# Side-chain changes in a minibinder against RbcX

The target is the chaperonin family protein RbcX from an unclassified Chamaesiphon.

Target sequence: MDRKQIAKATTKVISSYLTYQAVQTVLAQLNETNPRLALWLRSFSGRSILQDGEVYLLALLTENQELAFRIMAVREYLVEEIMDDLPEMVFHDIKHKNSQHRKQQLEKLSQLSITEPNSNLEPLSE

Starting binder: SKVLIILFAILAAALRGDGDDDDDDDDDEEEDFREFVRESVDALLEDIEEQNKNFGDPPDDFPDAFKEWIKEQLEKIEELA

Structure prediction before any mutation:
Amino acid sequence: MDRKQIAKATTKVISSYLTYQAVQTVLAQLNETNPRLALWLRSFSGRSILQDGEVYLLALLTENQELAFRIMAVREYLVEEIMDDLPEMVFHDIKHKNSQHRKQQLEKLSQLSITEPNSNLEPLSE
Amino acid sequence: SKVLIILFAILAAALRGDGDDDDDDDDDEEEDFREFVRESVDALLEDIEEQNKNFGDPPDDFPDAFKEWIKEQLEKIEELA
């Protein structure tokens, strides 16, 4: 099925675009706090490395680990910002449509037995 | 970001119907999914082109190489649909 290939390709675009947006955010911050580092990062990012977000981050890790970790943290935050930018009605409609899609796929799985949230704070329980 | 919202919608739709098993009885649902993907990719391509032409909206600095790479990936997604 083409769905797996579409999901894989879409995830790659998402991670690269998030990385790009995170770099822009960090550049804006650095322009206020460390303009020389902002210039360096802009030059690094403009040398055509910024295609695959994961490849970009690996290259940045070898040049400036602190900036790489910062960009990773910002791209996580940007996911939360997407939810804040949605109008309430659009957000509700998207959640409703997704719930209907999940129901059609799951059919009989009662995996939504998550109505009893745990107060465990161990996200690293691999 | 409007781009990220649309991309997440495509991913959610693709993951929703990802079954390796079963029959080919759901051709109508597959066609609806493919149409949604094609329309979503067209919207993304238009948005990227519009940002390249217009400066009046919030600026989104796409280096030329990244813009072309994104367009290539979006076209691949559309071809898969």
């Amino acid at each position: 099925m083409d769905r797996k290939q579409i999901a894989k390709a879409t995830t790659k675009v998402i991670s690269s675009y998030l990385t790009y947006q995170a770099v822009q955010t960090v550049l804006a911050q650095l322009n206020e706090t460390n303009p020389r580092l902002a210039l360096w990062l802009r030059s690094f990012s403009g040398r055509s490395i910024l295609q695959d977000g994961e490849v970009y981050l690996l290259a940045l890790l070898t040049e400036n680990q602190e900036l790489a970790f910062r960009i990773m943290a910002v791209r996580e935050y940007l996911v939360e910002e997407i939810m804040d930018d949605l109008p309430e009605m659009v957000f509700h409609d998207i959640k409703h449509k997704n719930s209907q899609h999940r129901k059609q796929q799951l059919e009989k799985l009662s995996q939504l037995s998550i109505t009893e949230p745990n107060s465990n704070l161990e996200p690293l329980s691999e | 970001s409007k781009v990220l919202i649309i991309l997440f919608a495509i991913l959610a739709a693709a993951l929703r119907g990802d079954g390796d098993d079963d029959d080919d009885d759901d051709d109508d649902e597959e066609e609806d999914f493919r149409e949604f993907v094609r329309e979503s990719v067209d919207a993304l391509l238009e948005d990227i082109e519009e940002q390249n032409k217009n400066f009046g909206d919030p600026p989104d600095d796409f280096p030329d190489a990244f813009k072309e790479w994104i367009k290539e990936q979006l076209e691949k997604i559309e071809e898969l649909a």

All structures and outcomes here are computed predictions, and none has been checked by experiment.

## Asp61→Ala/Leu80→Gln

In the binder's third helix, Asp61 has no lasting target contact, while Leu80 rests against target Gln5 and Ile6. Predicted affinity rises, and this mutant becomes the working design. Gln80 keeps only the Ile6 contact and Ala61 makes none, so the contacts leave the gain unexplained.

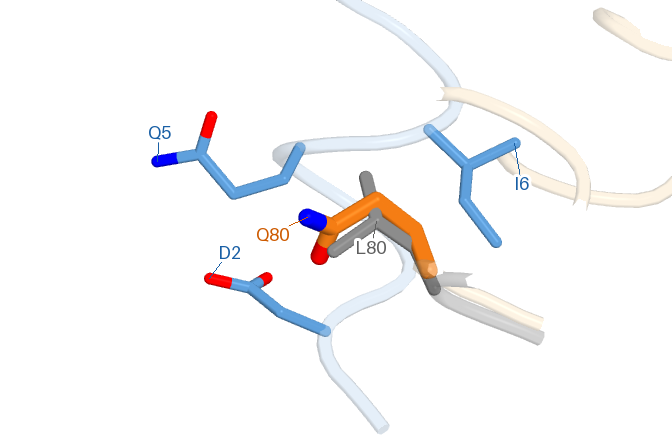
Leu80→Gln near target Asp2, Gln5 and Ile6, with the old side chain gray, the new one orange and target residues blue. The close-ups each come from a single predicted structure, whose polar contacts are dashed; the description keeps to bonds found in a majority of the models.

## Val3→Ala/Phe33→Met/Phe66→Tyr

Binder Val3 touches target Tyr17; Phe33 meets target Met1, Arg3 and Ile6; and Phe66 sits among target Ser16, Tyr17, Tyr20, Leu50 and Gln51. Predicted affinity falls sharply, and the changes are dropped. Ala3 loses contact and Met33 keeps only Arg3. Tyr66 hydrogen-bonds to the target backbone, but the new bonds apparently cannot offset the lost packing.

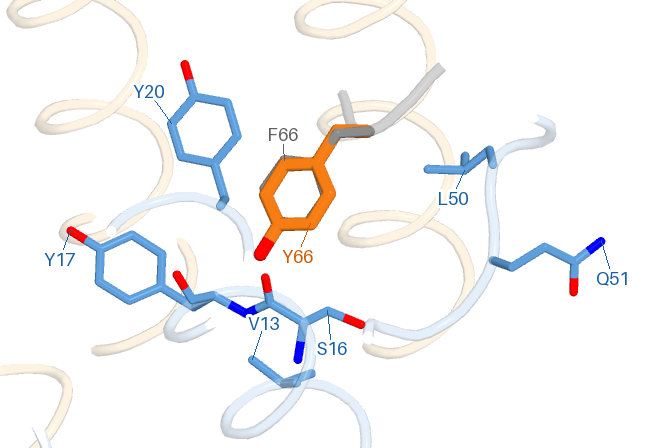
Phe66→Tyr among target Ser16, Tyr17, Tyr20, Leu50 and Gln51.

## Glu29→Arg/Ile77→Thr

Binder Glu29, in helix 2, grazes target Arg3, and Ile77, in helix 3, lies against target Ala9 and Thr10. The pair is predicted to be strongly deleterious. No reliable pose emerges, so charge repulsion and weaker nonpolar packing are only possible causes.

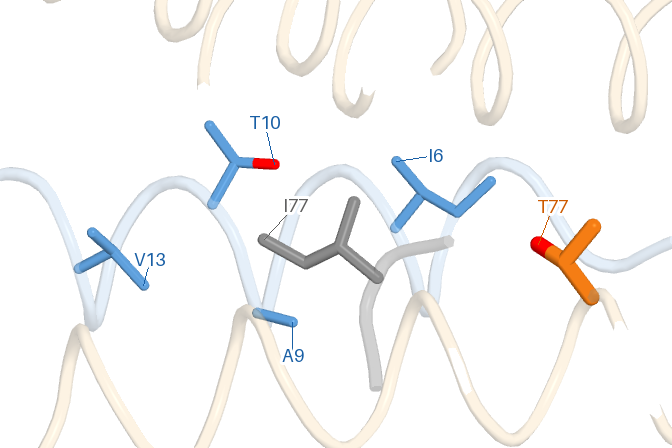
Ile77→Thr, overlaid on the earlier pose, beside target Ala9 and Thr10.

## Leu7→His/Ala14→Met

In binder helix 1, Leu7 contacts target Val13 and Ile14, and Ala14 faces target Ala7. The predicted effect is strongly negative. The binder shifts, and neither new residue holds a contact. Histidine may be too polar for this patch, or methionine too long for its site.

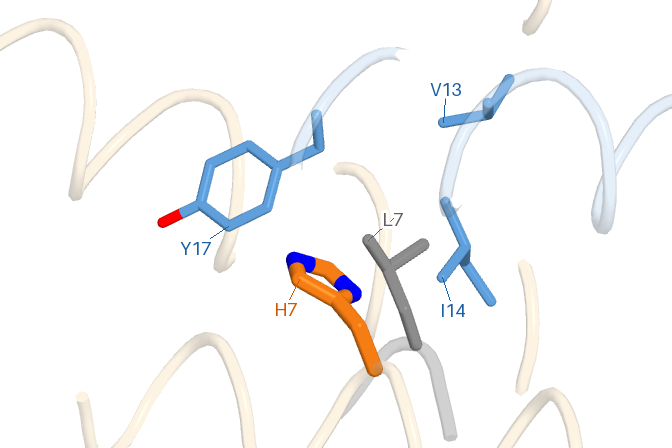
Leu7→His beside target Val13, Ile14 and Tyr17.

## Phe62→Tyr/Phe66→Tyr/Ala81→Gln

Binder Phe62 touches target Tyr20, Val23, Ser45 and Leu50, Phe66 shares Tyr20 and Leu50, and the terminal Ala81 brushes target Met1 and Ile6. Predicted affinity falls. Tyr62 retains only Tyr20, Gln81 has no partner, and Tyr66 hydrogen-bonds to target Ser16 and Tyr17. Both mutants containing Tyr66 lose ground, hinting that burying a hydroxyl costs more than its bonds return, though neither isolates that change.

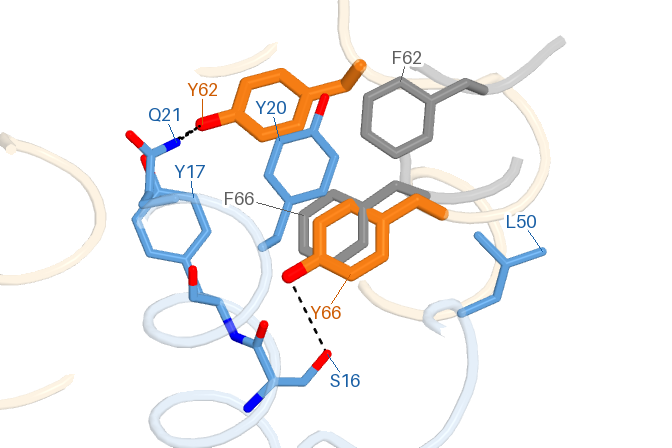
Phe62→Tyr/Phe66→Tyr near target Ser16, Tyr17 and Tyr20, with the old binder overlaid on the new pose.

## Pro63→Glu/Ala65→Asn/Lys67→Tyr

In binder helix 3, Pro63 and Ala65 only skim target Tyr20 and Ile49, respectively, and Lys67 has no regular partner. The combination is predicted to be beneficial and joins the working design.

Asn65 hydrogen-bonds to the backbone of target Gly46 and touches target Gln51, while Tyr67 meets target Tyr20. Binder Phe62 now reaches target Leu27, and binder Ile70 reaches target Val13 and Tyr17, although contacts with target Leu50 disappear. Broader engagement of the helix probably helps, but no single change can take the credit.

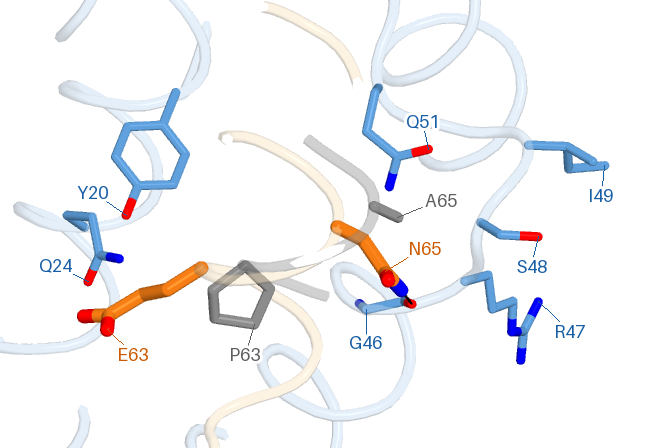
Pro63→Glu/Ala65→Asn near target Tyr20, Gln24, Gly46 and Gln51.

## Phe66→Arg/Gln80→Val

Binder Phe66 is surrounded by target Ser16, Tyr17, Tyr20 and Gln51, whereas Gln80 lightly touches target Asp2, Gln5 and Ile6. Predicted affinity falls steeply. Val80 settles against Asp2 and Ile6, but Arg66 keeps only Tyr20, and binder Asn65 loses its contacts. A flexible, charged side chain likely fills the ring's place poorly.

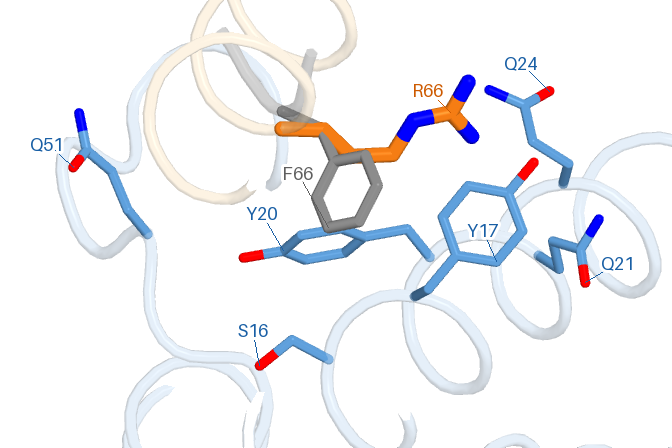
Phe66→Arg among target Ser16, Tyr17, Tyr20 and Gln51.

## Phe8→Glu/Ala14→Val

Binder Phe8 covers target Ile14 and Ile82, and Ala14 abuts target Ala7. A large negative effect is predicted. Glu8 lies against target Leu86 and Pro87, Val14 adds contacts with target Arg3 and Ile6, and the backbone hydrogen bond from binder Ala13 to Arg3 is lost. Charge on a nonpolar surface, crowding at position 14, or both may be responsible.

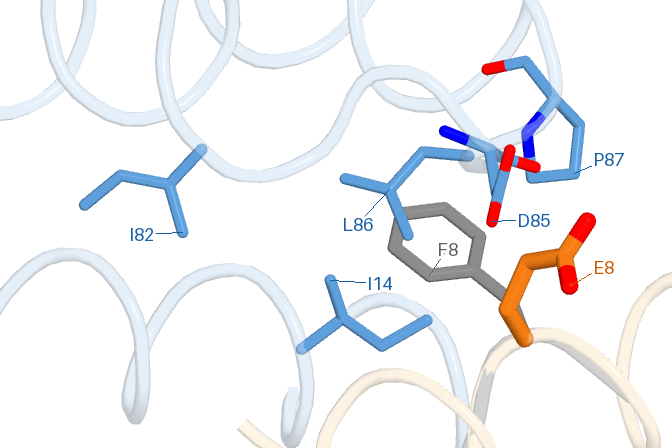
Phe8→Glu near target Ile14, Ile82, Leu86 and Pro87.

## Asn54→Leu/Asn65→Ala

Binder Asn54 is a loop residue without a steady target partner, while Asn65 engages target Gly46 and Gln51. These changes are predicted to be deleterious. Leu54 remains out of contact, and Ala65 only grazes target Gln51. Alanine's side chain cannot hydrogen-bond to Gly46, which plausibly accounts for the loss.

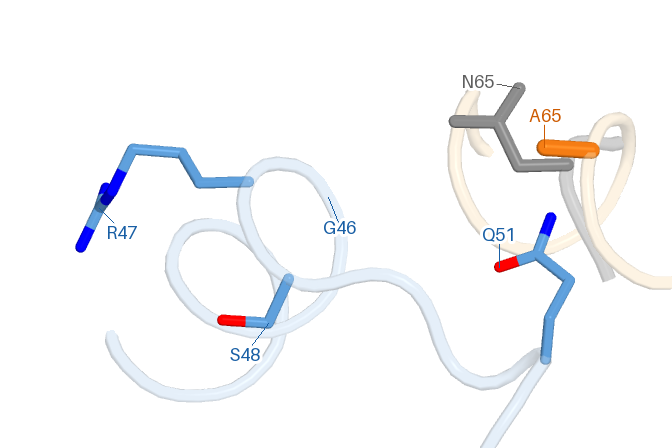
Asn65→Ala beside target Gly46 and Gln51.

## Leu11→Ile/Glu30→Met

Binder Leu11 spans target Ala7 and Ile14, and Glu30 forms a salt bridge with target Arg3. Predicted affinity falls for this mutant. Ile11 trades Ile14 for target Thr10, and Met30 touches target Asp2 and Arg3 without pairing charges. Either the missing salt bridge or the altered packing could be the cause.

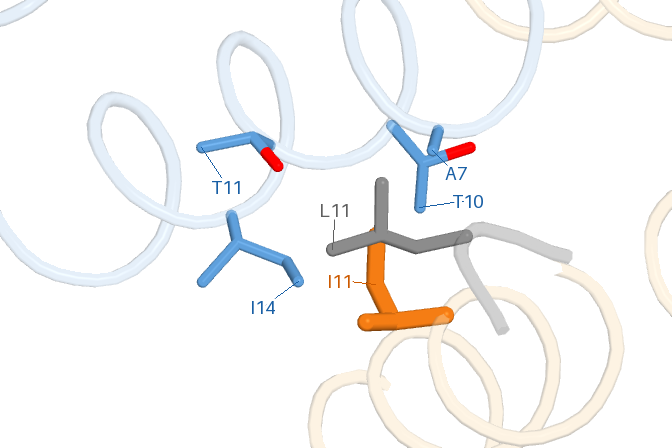
Leu11→Ile near target Ala7, Thr10 and Ile14.

## Tyr67→Trp/Ile70→Ala

Binder Tyr67 leans on target Tyr20, and Ile70 on target Val13 and Tyr17. The predicted effect is negative. Trp67 reaches both tyrosines, but Ala70 loses contact, probably leaving a gap for which the larger ring cannot compensate.

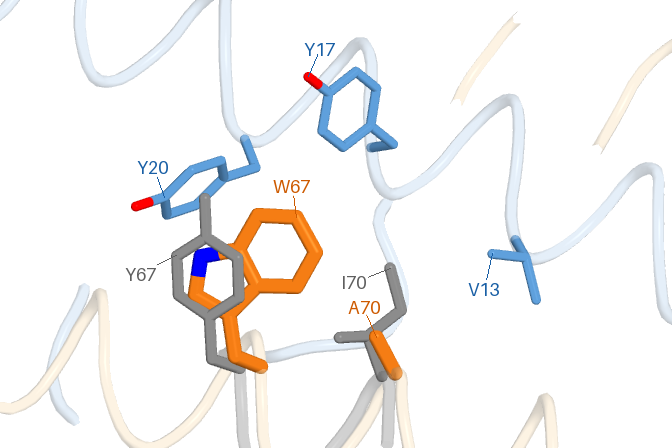
Tyr67→Trp/Ile70→Ala beside target Val13, Tyr17 and Tyr20.

## Ile5→Thr/Phe8→Ile/Ile70→Leu

Binder Ile5 has no persistent contact, Phe8 meets target Ile14 and Ile82, and Ile70 meets target Val13 and Tyr17. The mutant is predicted to be neutral and is not adopted. Thr5 stays free, Leu70 touches its partners only lightly, and Ile8 contacts target Leu86 and Pro87. Glu8 reaches those same residues, so that switch of partners is unlikely by itself to explain the earlier fall.

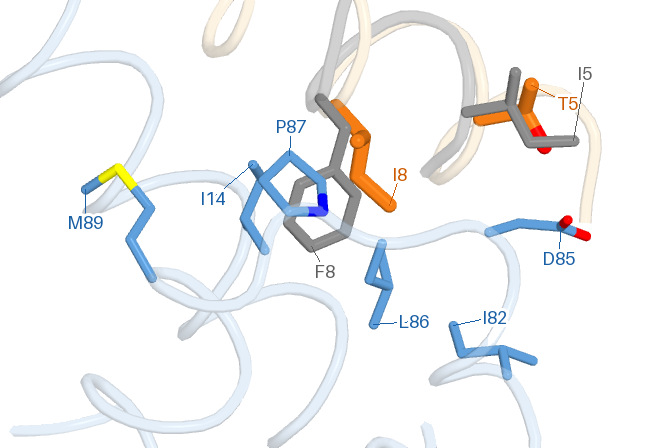
Ile5→Thr/Phe8→Ile near target Ile14, Ile82, Leu86 and Pro87.

## Val3→Ile/Asp27→Glu

Binder Val3 contacts target Tyr17, while Asp27, in helix 2, has no stable partner. Predicted affinity is essentially unchanged, and the working design stands. Ile3 keeps Tyr17 and Glu27 gains nothing, as might be expected of conservative changes.

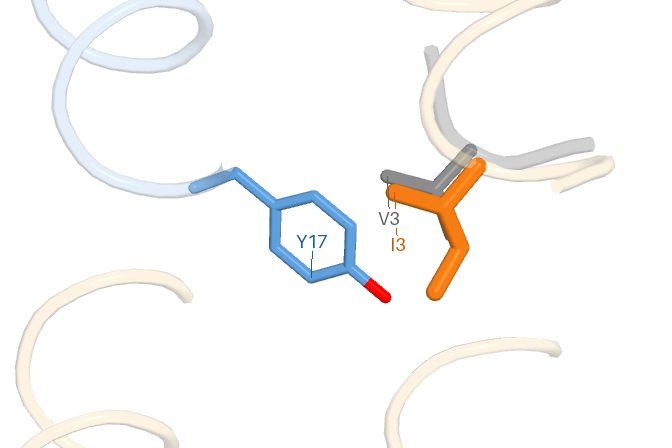
Val3→Ile beside target Tyr17.

## Tyr67→Asp/Ile77→Lys

Binder Tyr67 adjoins target Tyr20, and Ile77 covers target Ala9 and Thr10. The predicted effect is severely negative, and the complex cannot be modelled with confidence. Both changes put charge at packing sites. With the Thr77 mutant, this suggests that position 77 needs a nonpolar side chain, although it is never changed alone.

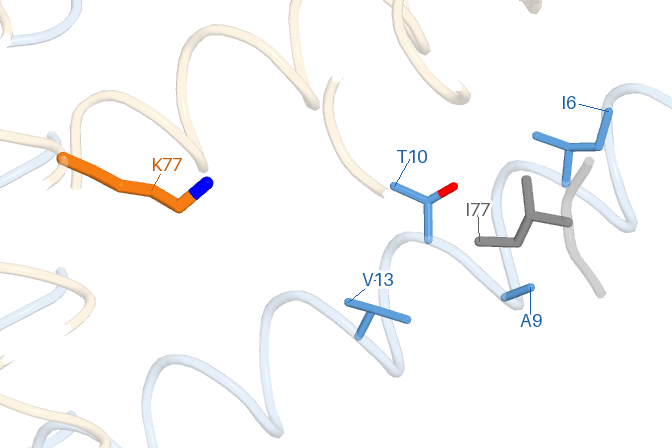
Ile77→Lys, overlaid on the earlier pose, beside target Ala9 and Thr10.

## Val3→Ile/Tyr67→Phe/Ile70→Leu

Binder Val3 and Ile70 share target Tyr17, Ile70 also meets target Val13, and Tyr67 meets target Tyr20. Predicted affinity holds about level, and the changes are not kept. All three new residues touch Tyr17, and Phe67 retains Tyr20, so the hydroxyl at position 67 seems dispensable. So does the hydrogen bond between binder Gln51 and target Tyr17, which is lost here.

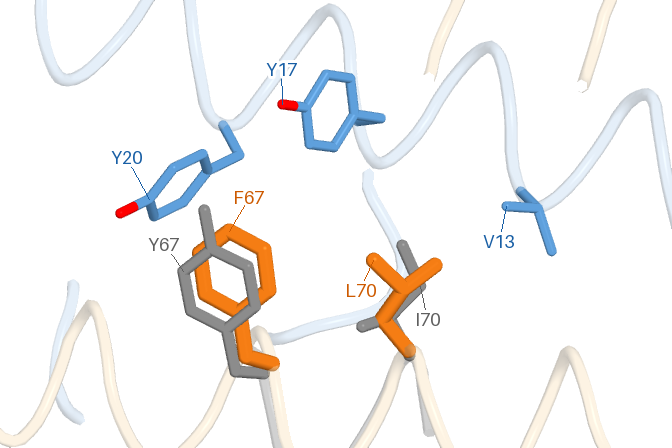
Tyr67→Phe/Ile70→Leu near target Val13, Tyr17 and Tyr20.

## Leu44→Met/Phe62→Leu

Binder Leu44, in helix 2, makes no sustained contact, whereas Phe62 reaches target Tyr20, Val23, Gln24, Leu27 and Ser45. This pair is predicted to be highly deleterious. Met44 stays off the target, and Leu62 gives up Val23, Gln24 and Leu27 for target Gly46 and Leu50. Leucine probably cannot span the site as the ring does, though Met44 could also disturb the binder's fold.

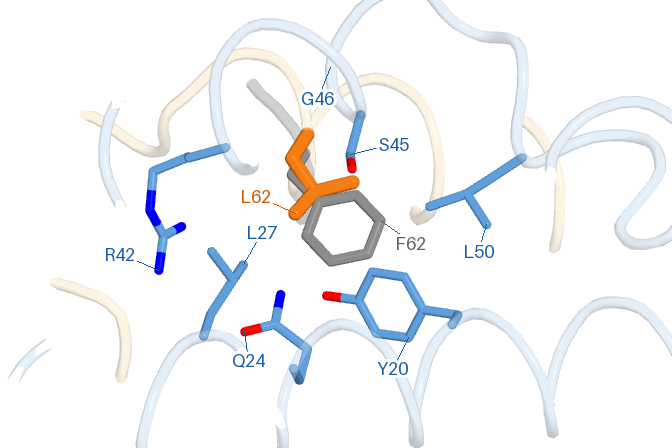
Phe62→Leu among target Tyr20, Gln24, Leu27, Ser45, Gly46 and Leu50.

## The final design and what the predictions favor

The best design carries Asp61→Ala/Pro63→Glu/Ala65→Asn/Lys67→Tyr/Leu80→Gln. Its interface is confidently modelled, and its predicted affinity is far above that of the start.

Final binder: SKVLIILFAILAAALRGDGDDDDDDDDDEEEDFREFVRESVDALLEDIEEQNKNFGDPPDAFEDNFYEWIKEQLEKIEEQA

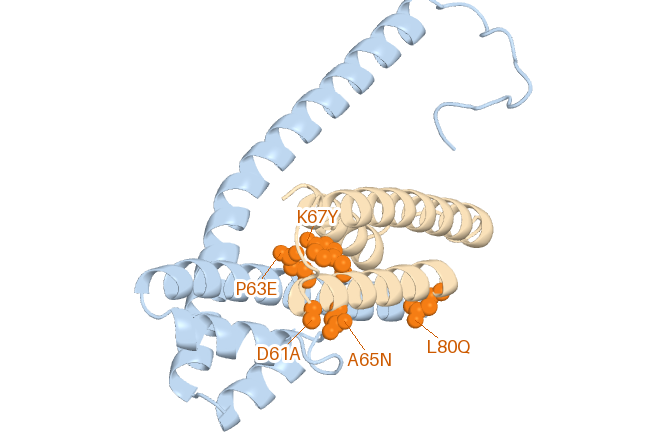
The final complex, with the target pale blue, the binder pale orange and side chains that differ from the start as orange spheres.

The predictions favor nonpolar packing along the target helix from Ala7 to Leu27, although grouped changes make each preference an inference. On binder helix 3, that means phenylalanine at 62 and 66, an aromatic ring at 67, isoleucine or leucine at 70, and isoleucine at 77. Binder Trp69 also makes broad contact but is untested. Helix 1 is best served by leucine at 7 and 11 and a small alanine at 14, while positions 3 and 8 tolerate isoleucine.

Two polar interactions appear worth keeping: binder Glu30 with target Arg3, and binder Asn65 with the backbone of target Gly46. The predictions disfavor charged or polar groups at the nonpolar sites, hydroxyls on binder Phe62 and Phe66, extra bulk at position 14, and smaller side chains at 62 or 70.